The target was DNA-directed RNA polymerase subunit epsilon from Bacillales.

Target sequence: MIYKVLYQELAKEVPVRERTQAMYVEAETERRVREKLANKGFNIEYIQVLNEDHLAYEQQSEDYQVENL

Starting antibody Fv, with heavy (HC) and light (LC) chains each numbered sequentially: VH: EVQLVESGPALVKPTQTLTLTCSFSGFSLNDKRIGVSWIRQPPGKALEWLALITQAKNKDYITYSSSLKTRLTISKDTSKSQVVLTMTNMDPVDTATYYCARTSRDKTLGIDIIDLWGRGTLVTVSS VL: QPVLTQPPSASGTPGQRVTISCSGSSSNVNSILASWYQQVPGTAPKLLIYGLRSRPSGVPDRFSGSKSATSASLAISGLQSEDEADYYCAAEDSNRPLYWVFGGGTKLTVL

The predicted pose of the binder on its target:
Amino acid sequence: MIYKVLYQELAKEVPVRERTQAMYVEAETERRVREKLANKGFNIEYIQVLNEDHLAYEQQSEDYQVENL
Amino acid sequence: EVQLVESGPALVKPTQTLTLTCSFSGFSLNDKRIGVSWIRQPPGKALEWLALITQAKNKDYITYSSSLKTRLTISKDTSKSQVVLTMTNMDPVDTATYYCARTSRDKTLGIDIIDLWGRGTLVTVSS
Amino acid sequence: QPVLTQPPSASGTPGQRVTISCSGSSSNVNSILASWYQQVPGTAPKLLIYGLRSRPSGVPDRFSGSKSATSASLAISGLQSEDEADYYCAAEDSNRPLYWVFGGGTKLTVL
């Protein structure tokens, strides 16, 4: 399954407010998504599983990429 | 400057078909992930989303409010910078201000947003 | 049909902080990512907040967004008389892309 993840990168000197970004992660469950991201230093704001229709819509973007984790 | 302007009849009789045109400038429906939504608001009541048209991978992507989808048709004319909504079998409860609005995508968040609205046009349905 | 629920009214005095909530009726509406709109009487809605807490250019930073597990909130700090308006949240259906639902609106009165 593909998950859309909204996250913030944790900067070492400045609080990472207003810098929320999106990525796409392939995993079997939401727990596995969190496990795959656990050592990246991200603040995870939101995780959504993409059903077939949502995924097809998201894949129409030139910017669509699944993260290699 | 981005603008959207609604046009159509101010008065429609019950059972007639309403045709509304959204004329816009400052963007193109060929632009990446740009679309037009229609939203209505009965006097003194809440906003109600009706329909959206956008383009994804060289074809139209269209959604309709499920309660109204049998009555609604949305289409576009990219060369004229227009989107047209038709709504069949009008009834006095359909009296509302009708807005068209731009829908655009925030690339950083990967989400779609209804971001700019026209001024609206009041449509009254009465005998 | 997904539903977004807002309190029908809210009030505050100038300088205070007011919070308006937006919660989904079920797991089939993405209320956490709700957008927020201000509608001054007699005018079209204007976008205030999108994507958790993002503000478009020109929106004062006294307007802020936040979330909980199942809801979004709009906060207005330093309340001003011109903030008296109707406020709507809107969100996409969780299962249908670009299918929108609006909340019922909140009438904010500045005392």

All structures and effects on binding here are computed estimates, not measurements.

## Round 1: LC Leu33 and Leu98

Isoleucine went in place of both LC Leu33, which rested against target Leu6 and Tyr46, and LC Leu98, which lay on target Tyr57. With these substitutions introduced, binding was predicted to stay about the same, and the starting design remained the incumbent. Both isoleucines kept those contacts, suggesting some tolerance for similar aliphatic shapes.

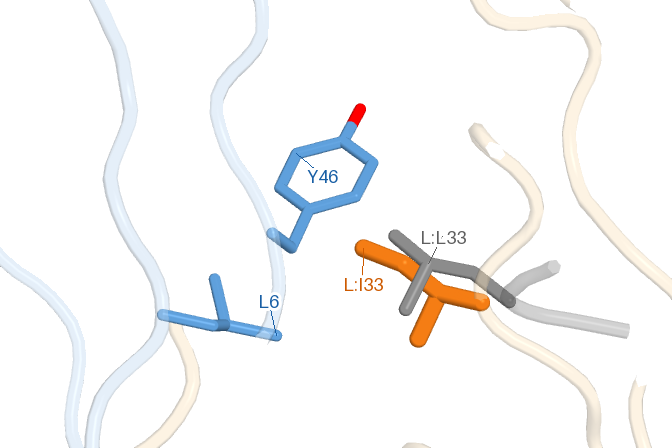
Isoleucine (orange) in place of LC Leu33 (gray), with target Leu6 and Tyr46 (blue). Each close-up shows one of several predicted models, with close polar atoms joined by dashes; only those that persist from model to model count as bonds in the text.

## Round 2: HC Asp112 and LC Arg53

Tyrosine replaced HC Asp112, which hydrogen-bonded to target Tyr57, and asparagine replaced LC Arg53, which formed a salt bridge with target Glu45. Under these substitutions, predicted binding was worse. The variant could not be placed reliably on the target, perhaps because both charged partners were gone.

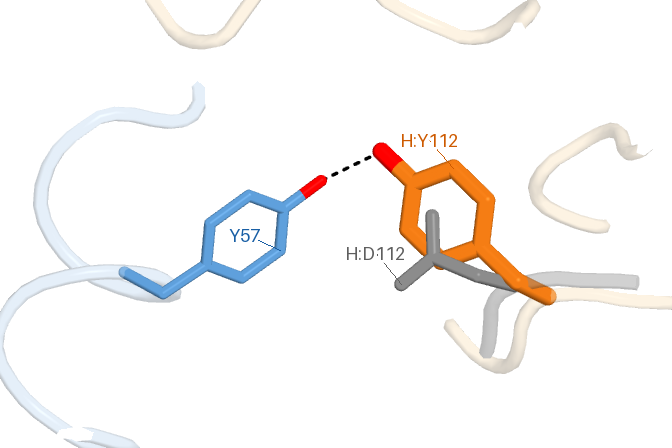
Tyrosine in place of HC Asp112, with target Tyr57.

## Round 3: HC Ala56 and Lys107

Glycine went in place of HC Ala56, which touched target Gln60, and arginine in place of HC Lys107, which grazed target Asp63. As modelled, this variant plausibly bound better, and it became the incumbent.

HC Arg107 formed a salt bridge with target Asp63, while the glycine hardly reached target Gln60. Arginine's broad charged tip was the likelier contributor, though neither substitution was tried alone.

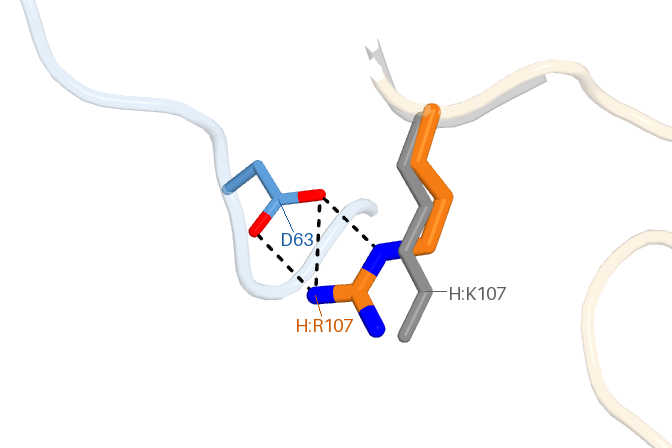
Arginine in place of HC Lys107, with target Asp63.

## Round 4: HC Arg33 and Ile111

Lysine replaced HC Arg33, which hydrogen-bonded to the backbone and side chain of target Tyr57, and phenylalanine replaced HC Ile111, which skimmed target Lys4. Predicted affinity was far lower than the incumbent's. The lysine found no lasting partner, and the phenylalanine added little contact. Positive charge alone may not have replaced arginine's hydrogen-bonding geometry.

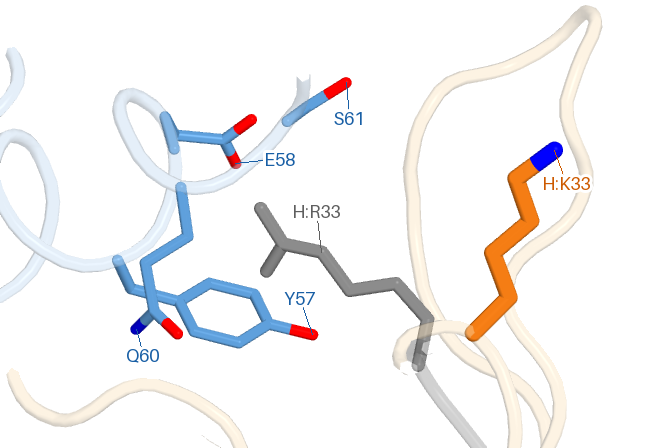
Lysine in place of HC Arg33, with target Tyr57, Glu58, Gln60 and Ser61.

## Round 5: HC Arg105 and LC Arg53

Serine went in place of HC Arg105, which paired with target Glu58 close to the like-charged target Lys4. Lysine replaced LC Arg53, the partner of target Glu45. Relative to the incumbent, computed binding deteriorated sharply, and no dependable binding arrangement emerged. Disturbing the salt bridges may have outweighed any relief from charge repulsion.

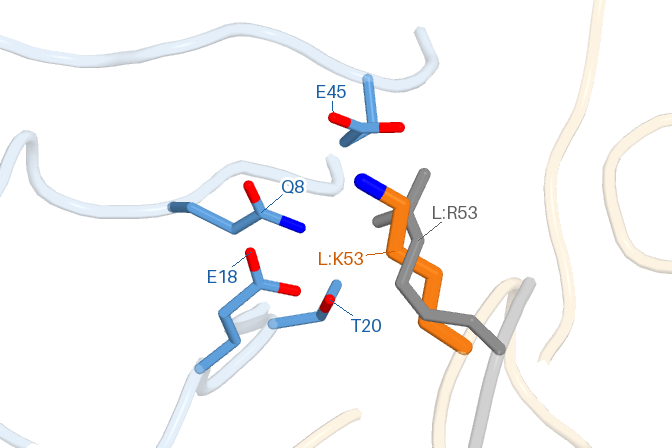
Lysine in place of LC Arg53, with target Gln8, Glu18, Thr20 and Glu45.

## Round 6: HC Tyr61 and LC Leu33

Tryptophan replaced HC Tyr61, which leaned on target Tyr57, and tyrosine replaced LC Leu33, against target Leu6 and Tyr46. The variant was expected to bind more weakly than the incumbent.

The tryptophan spread across target Ala56, Tyr57 and Gln60, but HC Arg33 stopped packing against that tyrosine, and LC Tyr33 lost target Tyr46. The larger rings may have crowded their neighbours.

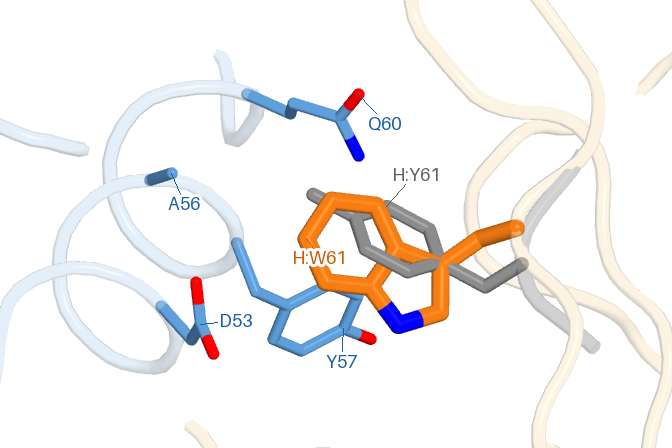
Tryptophan in place of HC Tyr61, with target Asp53, Ala56, Tyr57 and Gln60.

## Round 7: LC Leu33 and Arg96

Histidine went in place of LC Leu33, beside target Leu6 and Tyr46, and tyrosine in place of LC Arg96, which brushed target His54. With both introduced, binding was predicted to weaken greatly. The complex was too uncertain for contacts to be read, though polar histidine may have suited the hydrophobic patch poorly.

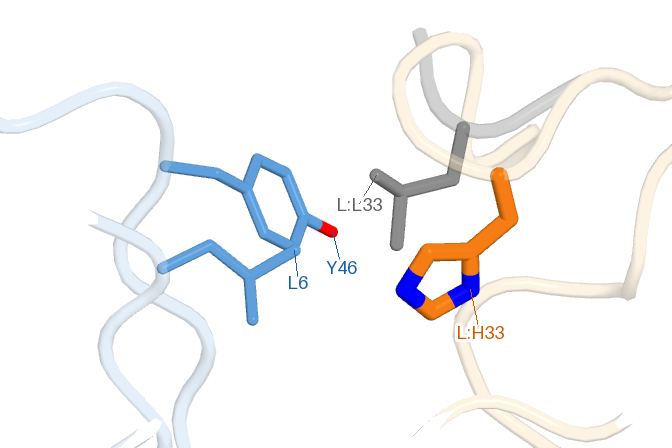
Histidine in place of LC Leu33, with target Leu6 and Tyr46.

## Round 8: HC Asn58 and Asp112

Glycine replaced HC Asn58, which had no regular target partner, and glutamate replaced HC Asp112, hydrogen-bonded to target Tyr57. Under this pair, modelled binding was worse.

Glutamate kept the hydrogen bond, but HC Arg33 lost its packing on target Tyr57, and HC Lys32 its salt bridge to target Glu62. The longer acid or the flexible glycine might have shifted nearby loops.

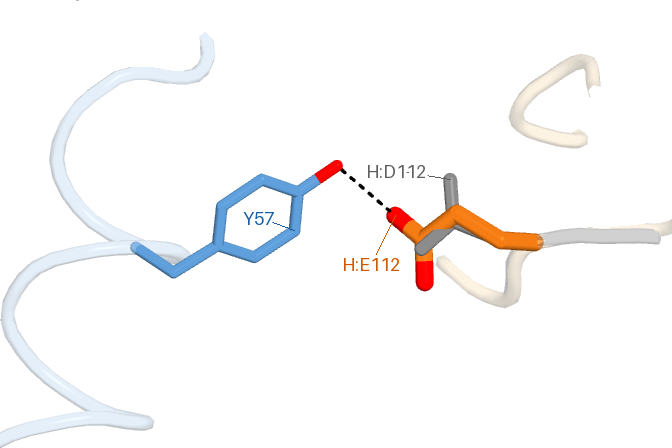
Glutamate in place of HC Asp112, with target Tyr57.

## Round 9: LC Ile32 and Leu52

Proline went in place of LC Ile32, against target Tyr46, and phenylalanine in place of LC Leu52, against target Glu45. With these in place, the prediction pointed to better binding, and both were carried forward.

Proline kept its predecessor's contact, while phenylalanine covered target Leu6, Thr20, Glu45 and Tyr46. LC Arg53 also gained a hydrogen bond to target Thr20. The ring probably filled this surface more fully, although proline could have helped by stiffening its loop.

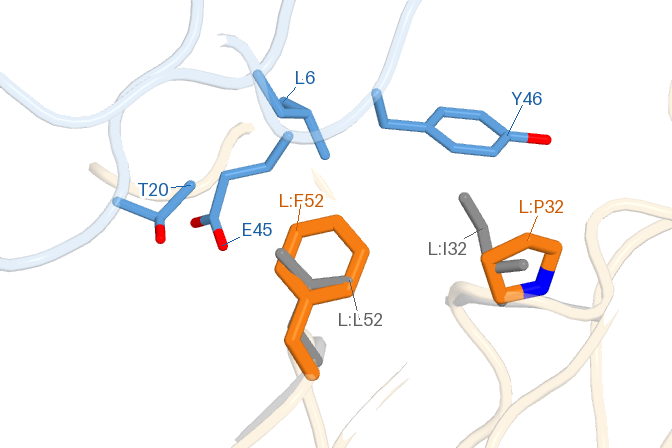
Phenylalanine in place of LC Leu52 and proline in place of LC Ile32, with target Leu6, Thr20, Glu45 and Tyr46.

## Round 10: HC Leu109 and LC Arg96

Phenylalanine replaced HC Leu109, which sat on target Thr20, and histidine replaced LC Arg96, at the edge of target His54. Computed affinity was much lower than the incumbent's.

The new ring still touched target Thr20, but LC Phe52 no longer did. HC Arg107 lost its salt bridge, and HC Thr108 its backbone hydrogen bond to target Ala22. Extra bulk may have displaced this loop, CDR-H3.

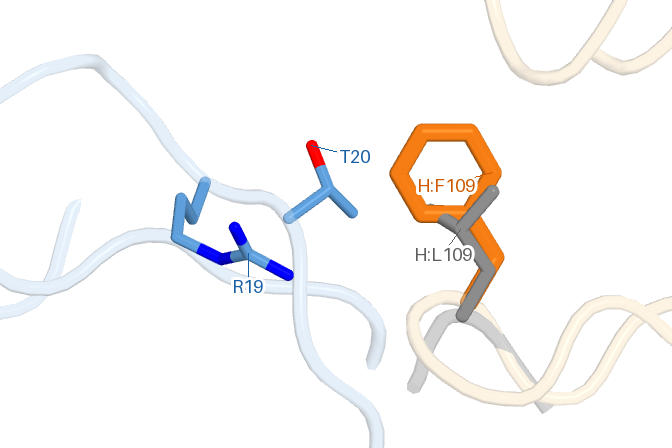
Phenylalanine in place of HC Leu109, with target Arg19 and Thr20.

## Round 11: HC Arg105 and LC Pro97

Tyrosine went in place of HC Arg105, the partner of target Glu58, and glutamine in place of LC Pro97, nestled against target Asp53, His54 and Tyr57. Predicted binding deteriorated steeply from the incumbent's, with no trustworthy placement on the target. Either substitution could have removed a hold on the target's helix.

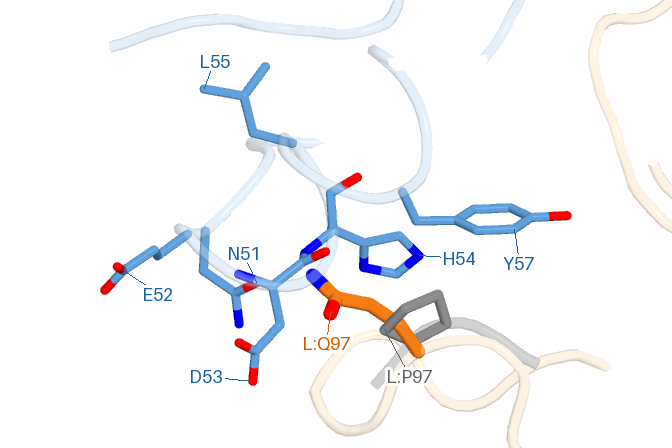
Glutamine in place of LC Pro97, overlaid on the earlier design's pose, with target Asp53, His54 and Tyr57.

## Round 12: HC Asp106 and LC Tyr50

Tryptophan replaced HC Asp106, and histidine replaced the framework residue LC Tyr50. Neither original touched the target consistently. The variant was expected to bind far more weakly than the incumbent.

The new residues made no steady contact either. Elsewhere some contacts formed, while LC Phe52 and Arg53 let go of target Thr20, a reshuffle that did not clearly explain so large a drop.

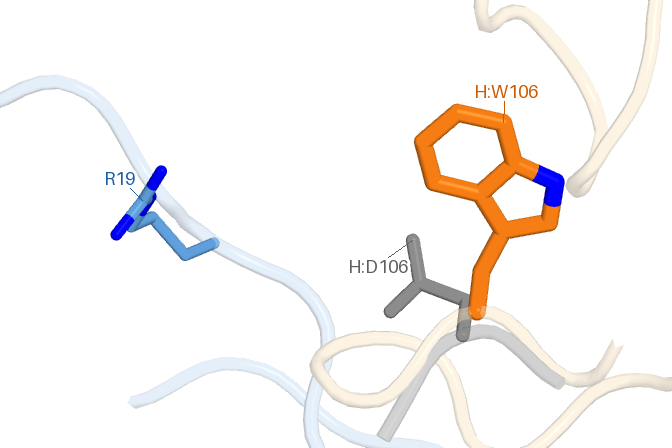
Tryptophan in place of HC Asp106, with target Arg19.

## Round 13: LC Phe52 and Arg96

Tyrosine went in place of both LC Phe52, which covered target Leu6, Thr20, Glu45 and Tyr46, and LC Arg96, just touching target His54. With these introduced, binding was predicted to weaken severely.

LC Tyr52 traded the broad packing for a hydrogen bond to target Glu45, plausibly a poor exchange, and LC Tyr96 only grazed target Asp53. However, every variant lacking LC Arg96 fared far worse, so that arginine may have mattered indirectly.

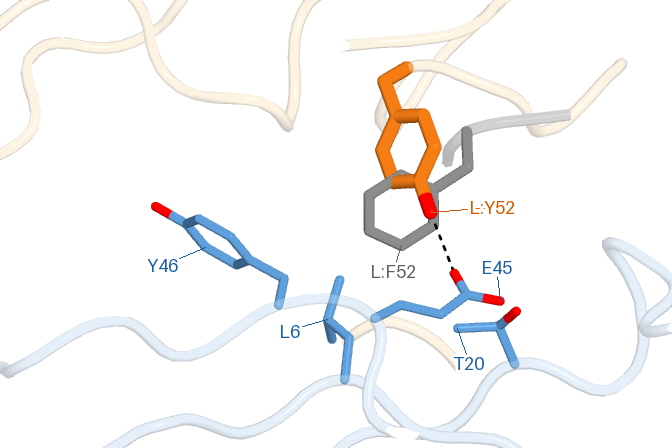
Tyrosine in place of LC Phe52, with target Leu6, Thr20, Glu45 and Tyr46.

## Round 14: HC Thr108 and LC Asn30

Arginine replaced HC Thr108, which touched target Gln21 and bonded backbone to backbone with target Ala22. Glycine replaced LC Asn30, hydrogen-bonded to target Tyr46. Under these substitutions, predicted binding was worse.

Arginine kept threonine's contacts and added a salt bridge to target Glu18, but glycine scarcely reached target Tyr46. That loss may have outweighed the gain.

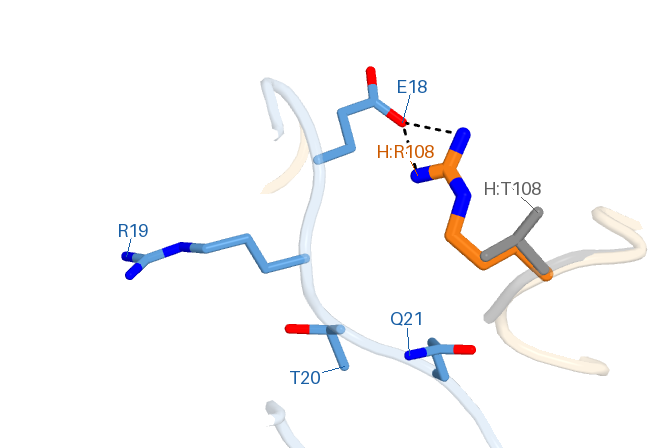
Arginine in place of HC Thr108, with target Glu18, Arg19, Thr20 and Gln21.

## Round 15: HC Thr108 and Gly110

Arginine again went in place of HC Thr108, beside target Gln21 and Ala22, now with leucine in place of HC Gly110, whose backbone hydrogen-bonded to target Lys4. As modelled, the variant plausibly bound better, and it became the incumbent.

Both backbone bonds survived. Arginine again paired with target Glu18, and leucine settled against target Lys4, Ala22 and Tyr24, though HC Lys32 lost its salt bridge. Leucine probably filled space that glycine had left empty, but its contribution was not isolated from arginine's.

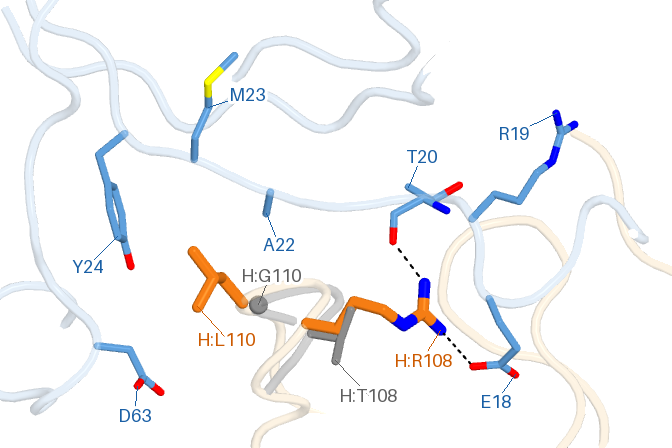
Arginine in place of HC Thr108 and leucine in place of HC Gly110, with target Glu18, Thr20, Ala22 and Tyr24.

## What the predictions favored

That design was the best overall, with far better predicted binding than the start. It carried HC Gly56, Arg107, Arg108 and Leu110, plus LC Pro32 and Phe52.

Final sequence: VH: EVQLVESGPALVKPTQTLTLTCSFSGFSLNDKRIGVSWIRQPPGKALEWLALITQGKNKDYITYSSSLKTRLTISKDTSKSQVVLTMTNMDPVDTATYYCARTSRDRRLLIDIIDLWGRGTLVTVSS VL: QPVLTQPPSASGTPGQRVTISCSGSSSNVNSPLASWYQQVPGTAPKLLIYGFRSRPSGVPDRFSGSKSATSASLAISGLQSEDEADYYCAAEDSNRPLYWVFGGGTKLTVL

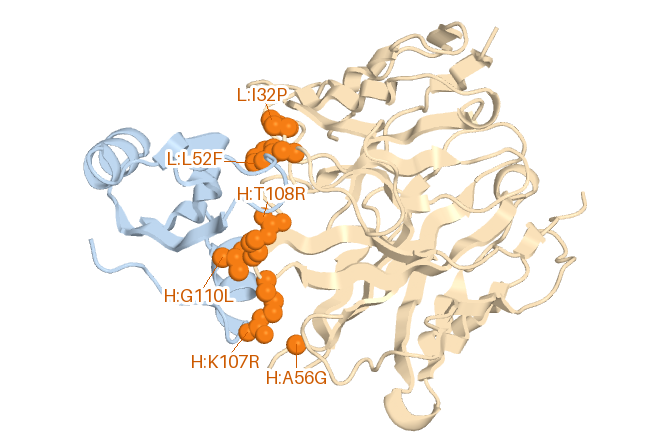
The final complex, with the target pale blue, the binder pale orange and the changed side chains as orange spheres.

The predictions favored arginines facing the target's acids: HC Arg105 at Glu58, HC Arg107 at Asp63, HC Arg108 at Glu18 and LC Arg53 at Glu45. Along the target's strands they favored nonpolar packing from HC Leu110 and LC Pro32, Leu33 and Phe52, supported by hydrogen bonds from LC Asn30 and the CDR-H3 backbone. On the helix, target Tyr57 was the hub, enclosed by HC Tyr61, LC Pro97 and LC Leu98 and hydrogen-bonded by the short acid HC Asp112.

Because substitutions came in pairs, the warnings are tentative. The predictions disfavored larger rings at HC 61, rings at HC 109 or LC 33, a hydroxyl on LC Phe52, and replacing HC Arg33 or LC Arg96. Residues that made little contact were not necessarily safe to change.